# Mutating a minibinder against Hsp15

The target is the bacterial ribosome-associated heat shock protein Hsp15.

Target sequence: MSSGNNSRIDKFLWSVRLFKTRALAAEACRAGRVKMNNLVLKASHEVKIGEVYIIAVDHIHRQVQVKALPAGRIGAQLVEQYIVDLTPADEYSRMSAIRQSGFESRDRGAGRPTKRDRRDIERLKQHIG

Starting binder: EYEDFDKEEYLELAEEAIEELEEEGDKEKVKQIKEIYKEIKREDDDEKLYRLFRKIIKILMRR

Modelled complex:
Amino acid sequence: MSSGNNSRIDKFLWSVRLFKTRALAAEACRAGRVKMNNLVLKASHEVKIGEVYIIAVDHIHRQVQVKALPAGRIGAQLVEQYIVDLTPADEYSRMSAIRQSGFESRDRGAGRPTKRDRRDIERLKQHIG
Amino acid sequence: EYEDFDKEEYLELAEEAIEELEEEGDKEKVKQIKEIYKEIKREDDDEKLYRLFRKIIKILMRR
């Protein structure tokens, strides 16, 4: 039974799917990649509703506000009940540019846009003439 | 710094990683991390414990 330490930030970040495992979230904290108000947070930091974190992950700085405290790892469809995504739009544009330069990581799960973006369009252009 | 975690926390993090990987069916990573877990159990030096934890992190980051 998870007993009261579900409020640790390393567990919170794992619960809301910013990291695949708690170990990765804890290492991100130790490495100084998780901040609140420009202060590096320890993995043991107690999460409070309303706090805003900046997390260096996936080559960008994500910014999230806590809406609620999860009891365990949350299904991807439910994550929006627990955080507000405050990441500036240009950070997401930067992530797209990095993914474009580094191959089709998008085709692992993003669905239709990844395949369409790459690839049917390029073949169609070759045949339009 | 290595002092963010003690040995018991390293063991807990490894156990949770093993559980997550077992649910995904990644038997190779599970086997590798279980071997490192055994090394952590018998290690008491903080710097070596952190190096062992870093090996787990590298495994978790592989495709």
């Amino acid at each position: 039974m998870s007993s009261g330490n579900n409020s640790r930030i390393d567990k919170f970040l794992w619960s809301v799917r910013l990291f695949k495992t708690r170990a990765l979230a804890a290492e991100a904290c130790r490495a100084g990649r998780v901040k609140m108000n420009n202060l590096v947070l320890k993995a043991s930091h107690e999460v409070k509703i309303g706090e805003v974190y900046i997390i260096a992950v996936d080559h960008i700085h994500r910014q999230v506000q806590v809406k609620a405290l999860p009891a365990g790892r949350i299904g991807a469809q439910l994550v929006e009940q627990y955080i507000v995504d405050l990441t500036p739009a240009d950070e997401y544009s930067r992530m797209s540019a990095i993914r474009q330069s580094g191959f089709e990581s998008r085709d692992r799960g993003a669905g239709r846009p990844t395949k369409r973006d790459r690839r049917d369009i390029e073949r169609l252009k070759q045949h339009i003439g | 710094e290595y002092e963010d975690f003690d040995k018991e926390e390293y063991l807990e993090l490894a156990e949770e990683a093993i559980e997550e990987l077992e649910e995904e069916g990644d038997k190779e990573k599970v086997k590798q991390i279980k071997e490192i877990y055994k090394e952590i159990k018998r290690e008491d030096d903080d710097e070596k414990l952190y190096r062992l934890f870093r090996k787990i992190i590298k495994i978790l980051m592989r495709r």

All structures and binding effects here are model predictions, so experiments might show something different.

## Step 1: Y50F and I57S

Predicted engagement of the target wanes sharply with Y50F and I57S. In the binder's third helix, Tyr50 packs against and hydrogen-bonds to target Arg30, while Ile57 rests on target Ala23, Leu24 and Glu27. The variant gives up a hydroxyl and a branched hydrophobic group, and cannot be docked reliably. Either loss could matter, and the starting design stays.

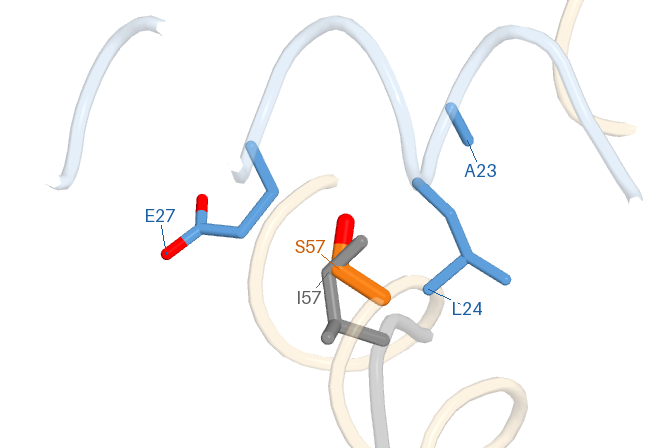
I57S beside target Ala23, Leu24 and Glu27, with the old side chain gray, the new one orange and target residues blue. Only one of the repeated predictions is pictured each time, with dashes for its possible hydrogen bonds; the text follows the consensus of the predictions, so the two can differ.

## Step 2: F5L and E16W

If you make F5L and E16W, predicted binding goes far down. Phe5, in the binder's N-terminal loop, lies on target Ala26 and Ala43, and Glu16, in its first helix, forms a salt bridge with target Arg22. Leucine offers less surface and tryptophan has no charge, but without a dependable pose we cannot tell which hurts.

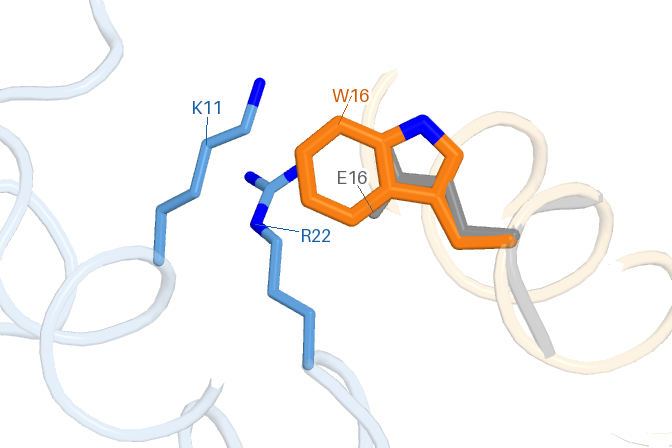
E16W laid onto the earlier pose, near target Lys11 and Arg22.

## Step 3: L13F and L60D

The L13F/L60D variant is predicted to be a much weaker binder than the starting design. Binder Leu13, in the first helix, fits against target Arg22, Ala23 and Ala26; phenylalanine misses Ala23. Binder Leu60, in the third helix, covers target Thr21 and Leu24; aspartate keeps only Thr21. Both mutations seem to uncover nonpolar surface that leucine covers well.

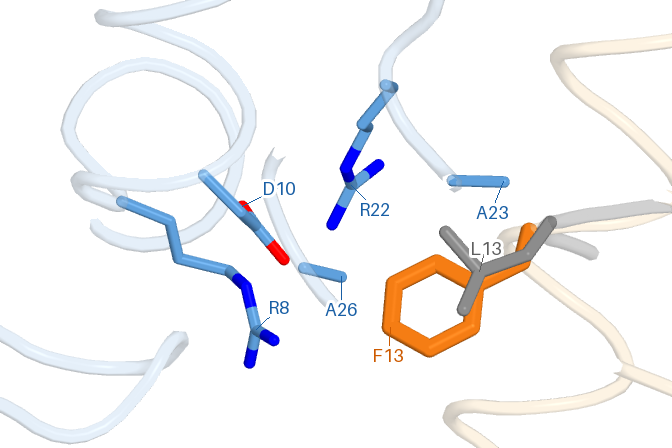
L13F among target Arg8, Asp10, Arg22, Ala23 and Ala26.

## Step 4: D4R and F53I

Next comes D4R with F53I, whose predicted binding is far weaker, with no trustworthy pose. The binder's loop residue Asp4 grazes target Arg30 and Lys42, so arginine there could be repelled. In its third helix, Phe53 sits on target Ala23, which the shorter isoleucine may struggle to reach.

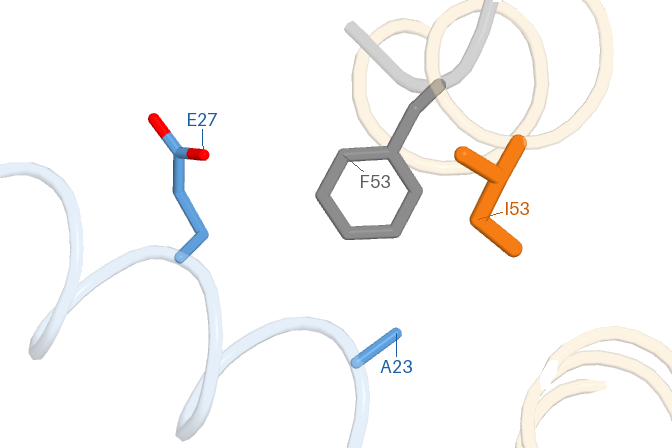
F53I near target Ala23 and Glu27.

## Step 5: F53Y and R63W

Applied together, F53Y and R63W yield a looser binder in the model. At the binder's C-terminus, Trp63 settles on target Lys20 and Thr21, where arginine had no stable contact. However, binder Tyr53 only skims target Ala23 and Ala26, and binder Phe5, Leu13 and Ile57 lose target Ala43, Ala26 and Leu24, respectively. The gain at the edge apparently cannot pay for poorer central packing.

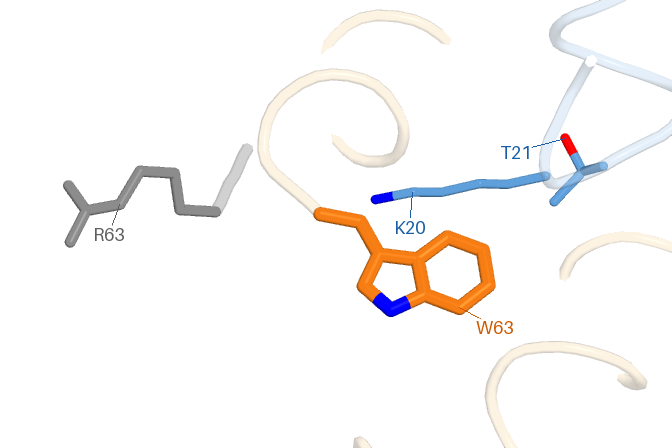
R63W by target Lys20 and Thr21, with the old binder laid onto the new pose.

## Step 6: F5L and L60I

With F5L and L60I, modelled engagement weakens. Binder Leu5 keeps target Ala43 but loses Ala26, and binder Ile60 merely brushes target Thr21 and Ala23, giving up Leu24. Binder Phe53 and Met61 pick up target Glu27 and Leu24, respectively, yet the pair falls short. Both replacements are hydrophobic, which suggests that shape matters too.

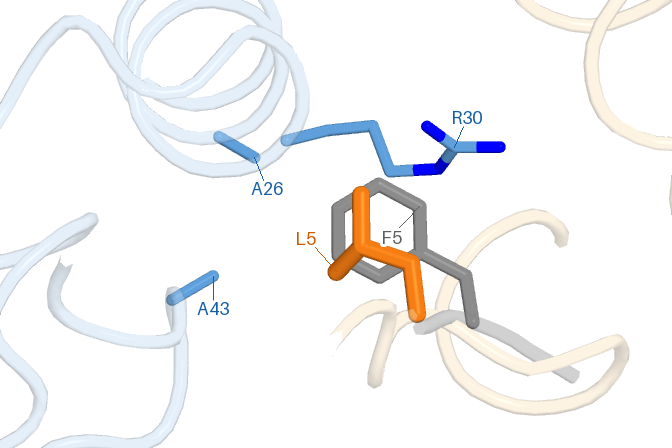
F5L near target Ala26, Arg30 and Ala43.

## Step 7: D4G and E16S

Make D4G and E16S, and expected binding goes down. Binder Gly4 loses aspartate's faint contacts with target Arg30 and Lys42, while binder Ser16 hardly reaches target Arg22. The missing salt bridge is the more obvious cost, although both mutations remove negative charge facing basic residues.

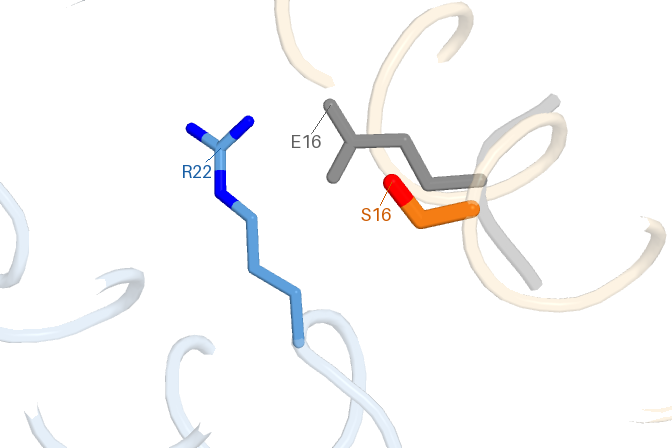
E16S opposite target Arg22.

## Step 8: E12M and L21E

As a variant of the starting design, E12M/L21E is predicted to bind much more weakly. Both sites are in the binder's first helix. Glu12 pairs with target Arg22, which neutral methionine only grazes. Leu21 lightly touches target Lys20, and glutamate forms no lasting contact there despite its complementary charge. An ion pair is lost and nothing replaces it.

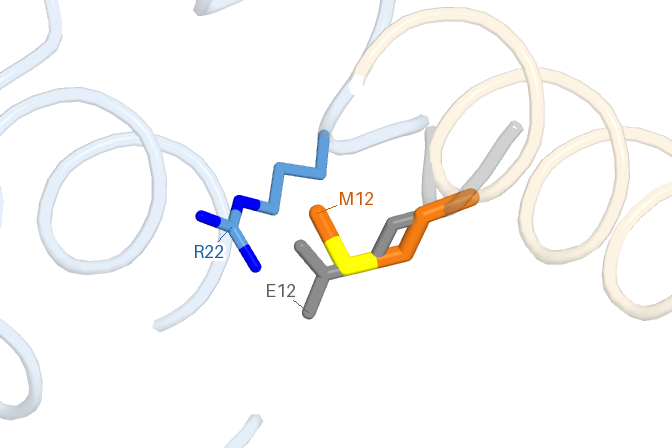
E12M opposite target Arg22.

## Step 9: E20D and R54Q

For E20D with R54Q, predicted binding is stronger than that of the starting design. In the binder's first helix, Glu20 packs on target Thr21 and pairs with target Arg73; the shorter aspartate just brushes target Trp14, Lys20 and Thr21. In its third helix, Gln54 hydrogen-bonds to target Glu27, replacing arginine's packing and salt bridge. Binder Leu60 also leaves target Thr21.

These contacts do not explain the gain, though shedding a positive charge near target Arg30 might help. Both mutations are carried forward in the best design so far.

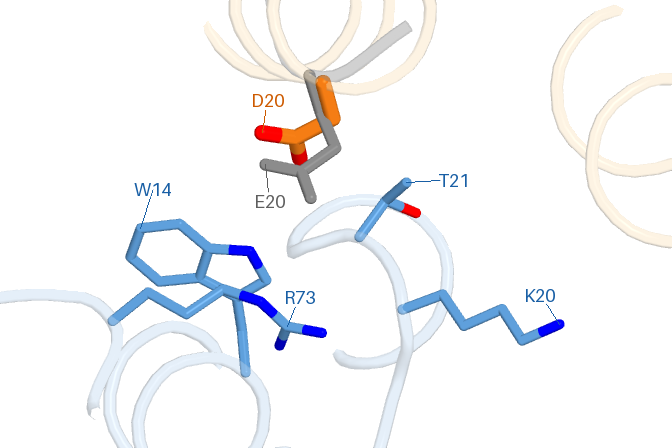
E20D among target Trp14, Lys20, Thr21 and Arg73.

## Step 10: A17G and Q54R

A17G and Q54R yield a far looser predicted binder than the best design so far. Binder Arg54 restores the salt bridge to target Glu27, and binder Tyr2 and Leu60 gain packing on target Arg30 and Thr21, respectively. Gly17 loses only alanine's slight touch on target Thr21, but glycine may destabilize the binder's first helix. The reversion therefore cannot be judged alone.

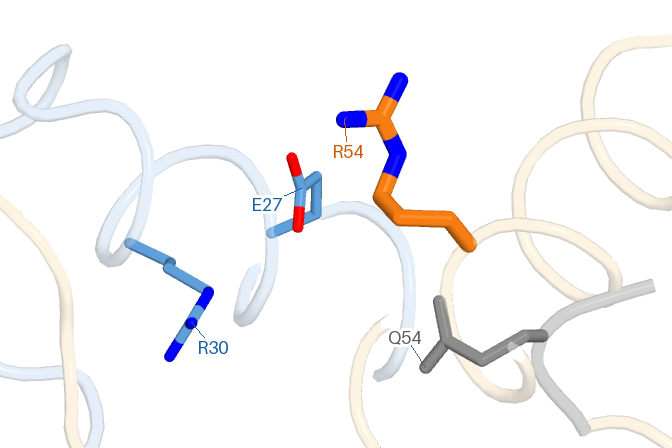
Q54R near target Glu27 and Arg30.

## Step 11: E12V and L13I

Computed engagement falls steeply with E12V and L13I, and no reliable pose emerges. Valine cannot make binder Glu12's salt bridge to target Arg22, and isoleucine reshapes binder Leu13, which fits against target Arg22, Ala23 and Ala26. Adjacent beta-branched residues may also weaken the helix.

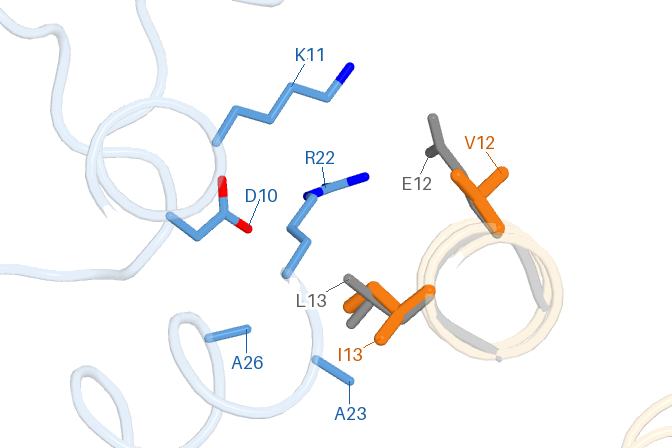
L13I and E12V laid onto the earlier pose, near target Asp10, Lys11, Arg22, Ala23 and Ala26.

## Step 12: E1Q and K27M

If you make E1Q and K27M, predicted binding goes up. At the binder's N-terminus, Gln1 lightly touches target Arg30, where glutamate had no persistent contact. Position 27, in the binder's second helix, has none as either lysine or methionine. So small a change in contacts leaves the gain unexplained. Both mutations join E20D and R54Q in the best design so far.

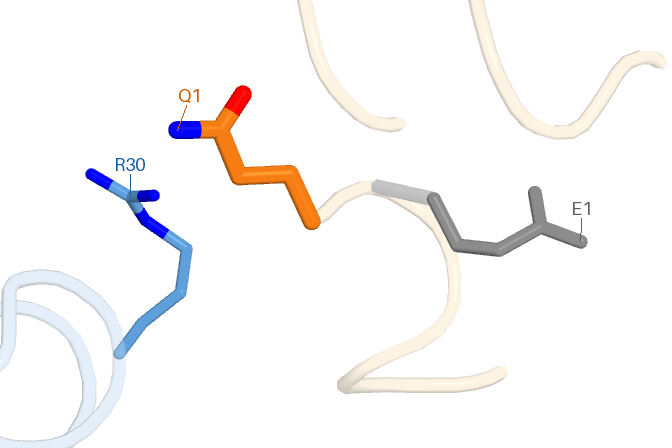
E1Q near target Arg30, with the old binder laid onto the new pose.

## Step 13: F5W and I57T

The F5W/I57T variant is expected to bind much more weakly than the best design so far. Binder Phe5 now spans target Ala26, Arg30 and Ala43, and tryptophan loses Ala43. Binder Thr57 keeps target Leu24 and Glu27 but loses Ala23, and binder Asp20 slips off target Thr21, on which it had settled.

Binder Tyr10 and Tyr50 gain hydrogen bonds to target Arg30 and Glu27, respectively, and binder Glu16 packs on target Arg22. These additions seem a poor exchange for covering the alanines.

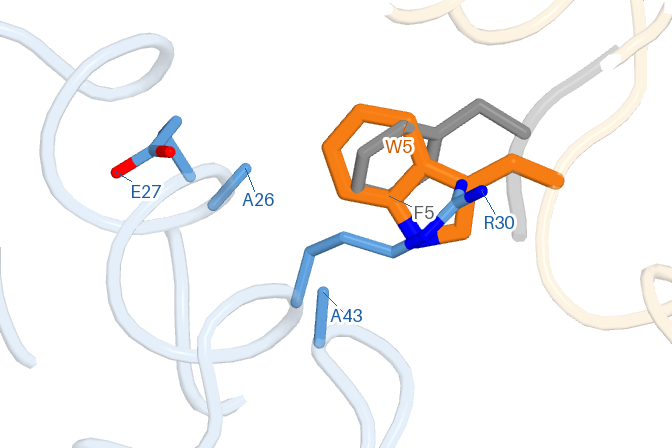
F5W among target Ala26, Glu27, Arg30 and Ala43.

## Step 14: E9D and L60F

With E9D and L60F, modelled binding is far weaker and the pose is uncertain. Glu9, in the binder's first helix, pairs with target Arg8 close to target Asp10; a shorter acid might miss the attraction and still feel the repulsion. Phenylalanine may also be too bulky where binder Leu60 meets target Leu24.

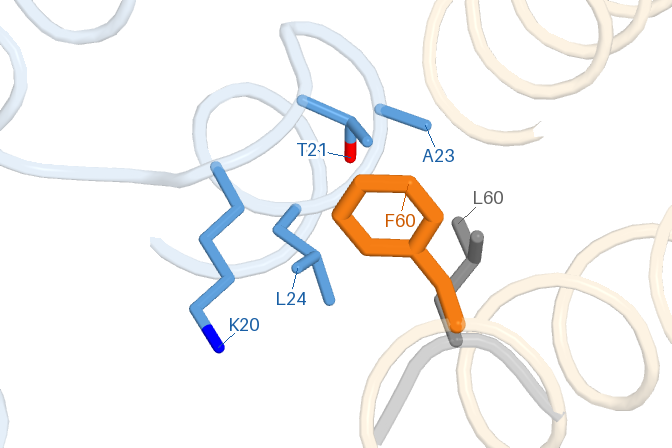
L60F laid onto the earlier pose, near target Lys20, Thr21, Ala23 and Leu24.

## Step 15: E16I and Q54M

Introducing E16I and Q54M yields a much looser predicted binder, with no convincing placement. Nonpolar side chains replace binder Glu16, which pairs with target Arg22, and binder Gln54, which hydrogen-bonds to target Glu27. Those charged target residues would plausibly be left without suitable partners.

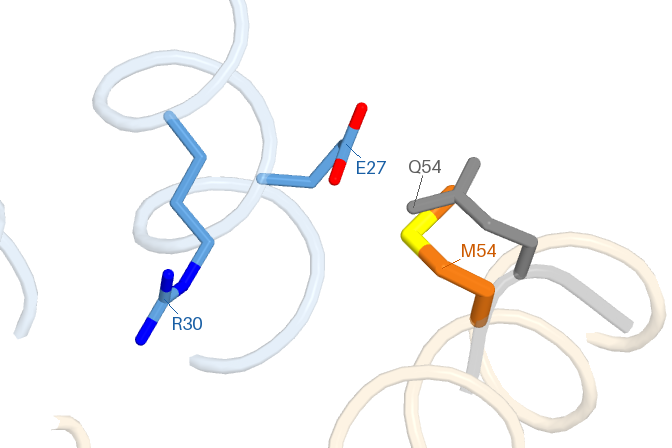
Q54M near target Glu27 and Arg30.

## Step 16: L13P and Q54Y

Predicted engagement drops heavily with L13P and Q54Y, and the variant finds no reliable pose. Proline removes binder Leu13's packing on target Arg22, Ala23 and Ala26 and probably disrupts the first helix. That could mask whatever tyrosine does in place of binder Gln54 opposite target Glu27.

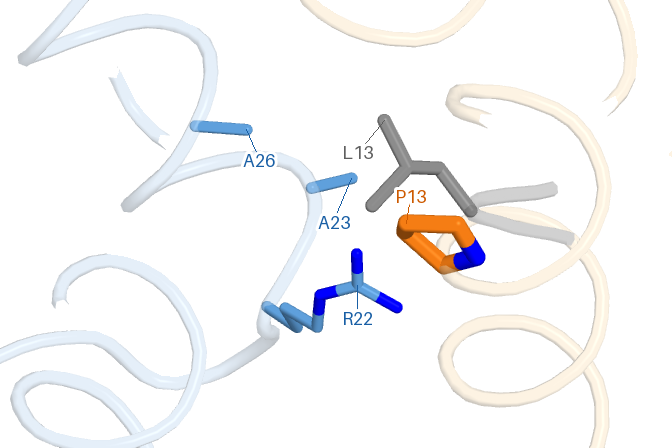
L13P laid onto the earlier pose, near target Arg22, Ala23 and Ala26.

## Step 17: Q54D and L60P

Make Q54D and L60P, and computed binding goes far down, again without a credible pose. Binder Asp54 would face target Glu27 with a like charge, where glutamine makes a hydrogen bond. Proline would take binder Leu60's side chain off target Leu24 and likely distort the end of the third helix.

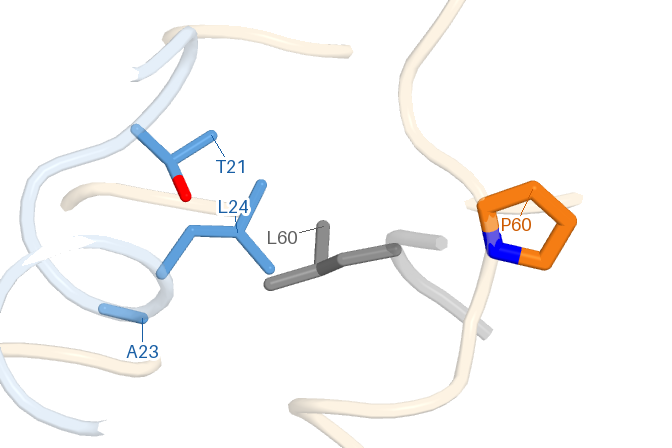
L60P laid onto the earlier pose, near target Thr21, Ala23 and Leu24.

## Step 18: D20Y and I57E

The D20Y/I57E variant is predicted to be far weaker than the best design so far. Binder Tyr20 adds target Lys20 to aspartate's contact with Thr21. Binder Glu57 stays against target Glu27 and forms a salt bridge with Arg30, but abandons Ala23 and Leu24.

The whole binder shifts. Its Tyr50 gains a hydrogen bond to target Arg30 and its Met61 meets target Glu27, while its Phe5 loses target Arg30 and Ala43 and its Glu9 loses target Arg8. A charge on the nonpolar patch may be what displaces it.

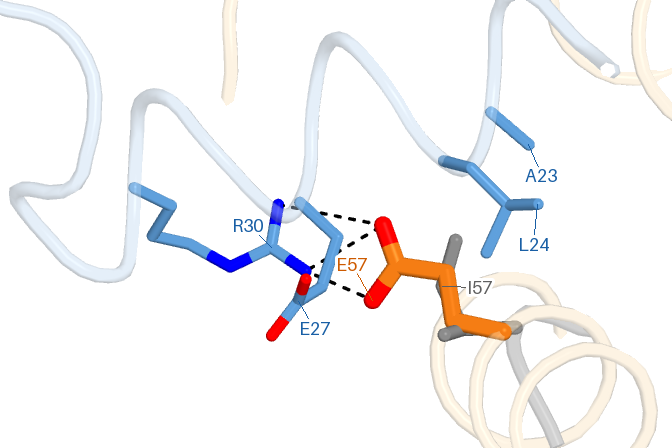
I57E among target Ala23, Leu24, Glu27 and Arg30.

## Step 19: F5M and E16A

For F5M with E16A, expected binding is much weaker than that of the best design so far, and no pose is dependable. Flexible methionine replaces the binder's ring on target Ala26, Arg30 and Ala43, and alanine removes its Glu16 salt bridge to target Arg22. Either could contribute.

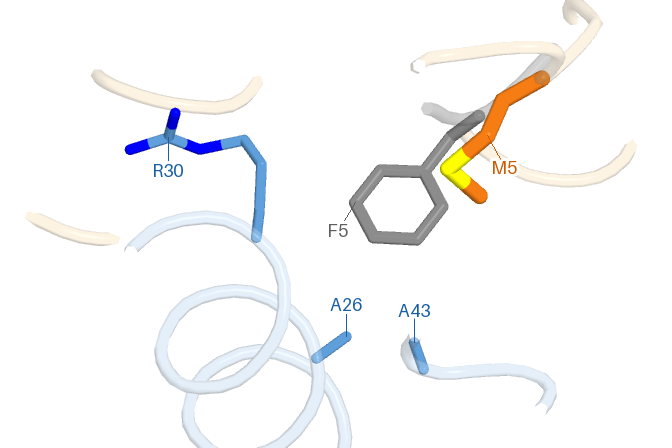
F5M laid onto the earlier pose, near target Ala26, Arg30 and Ala43.

## The final design and what Hsp15 wants

The best design overall comes from step 12 and carries E1Q, E20D, K27M and R54Q. It is predicted to bind far better than the starting design, with a confidently modelled interface.

Final binder: QYEDFDKEEYLELAEEAIEDLEEEGDMEKVKQIKEIYKEIKREDDDEKLYRLFQKIIKILMRR

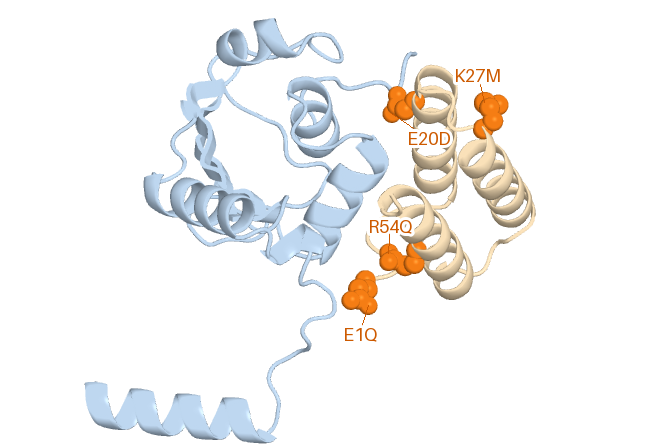
The final complex, with the target pale blue, the binder pale orange and side chains that differ from the start as orange spheres.

Since mutations always came in pairs, preferences at single positions are inferences. The predictions favor close hydrophobic packing on the target helix bearing Ala23, Leu24 and Ala26. The binder supplies it with Leu13, Phe53, Ile57 and Leu60, while its Phe5 reaches across to target Ala43 and its Tyr50 lies on target Arg30. Every variant that alters one of these is predicted to bind less well, even with conservative replacements.

Around that patch, the predictions favor long acidic side chains: binder Glu12 and Glu16 for target Arg22, and binder Glu9 for target Arg8. They also favor binder Asp20 by target Thr21 together with neutral Gln54 opposite target Glu27, and the peripheral Gln1/Met27 pair, although contacts explain neither gain.

They argue against polar or charged residues at binder positions 57 and 60, removing the acids facing target Arg22, and proline or glycine within the contacting helices. A new salt bridge or peripheral contact is not expected to help when it comes at the cost of the central packing.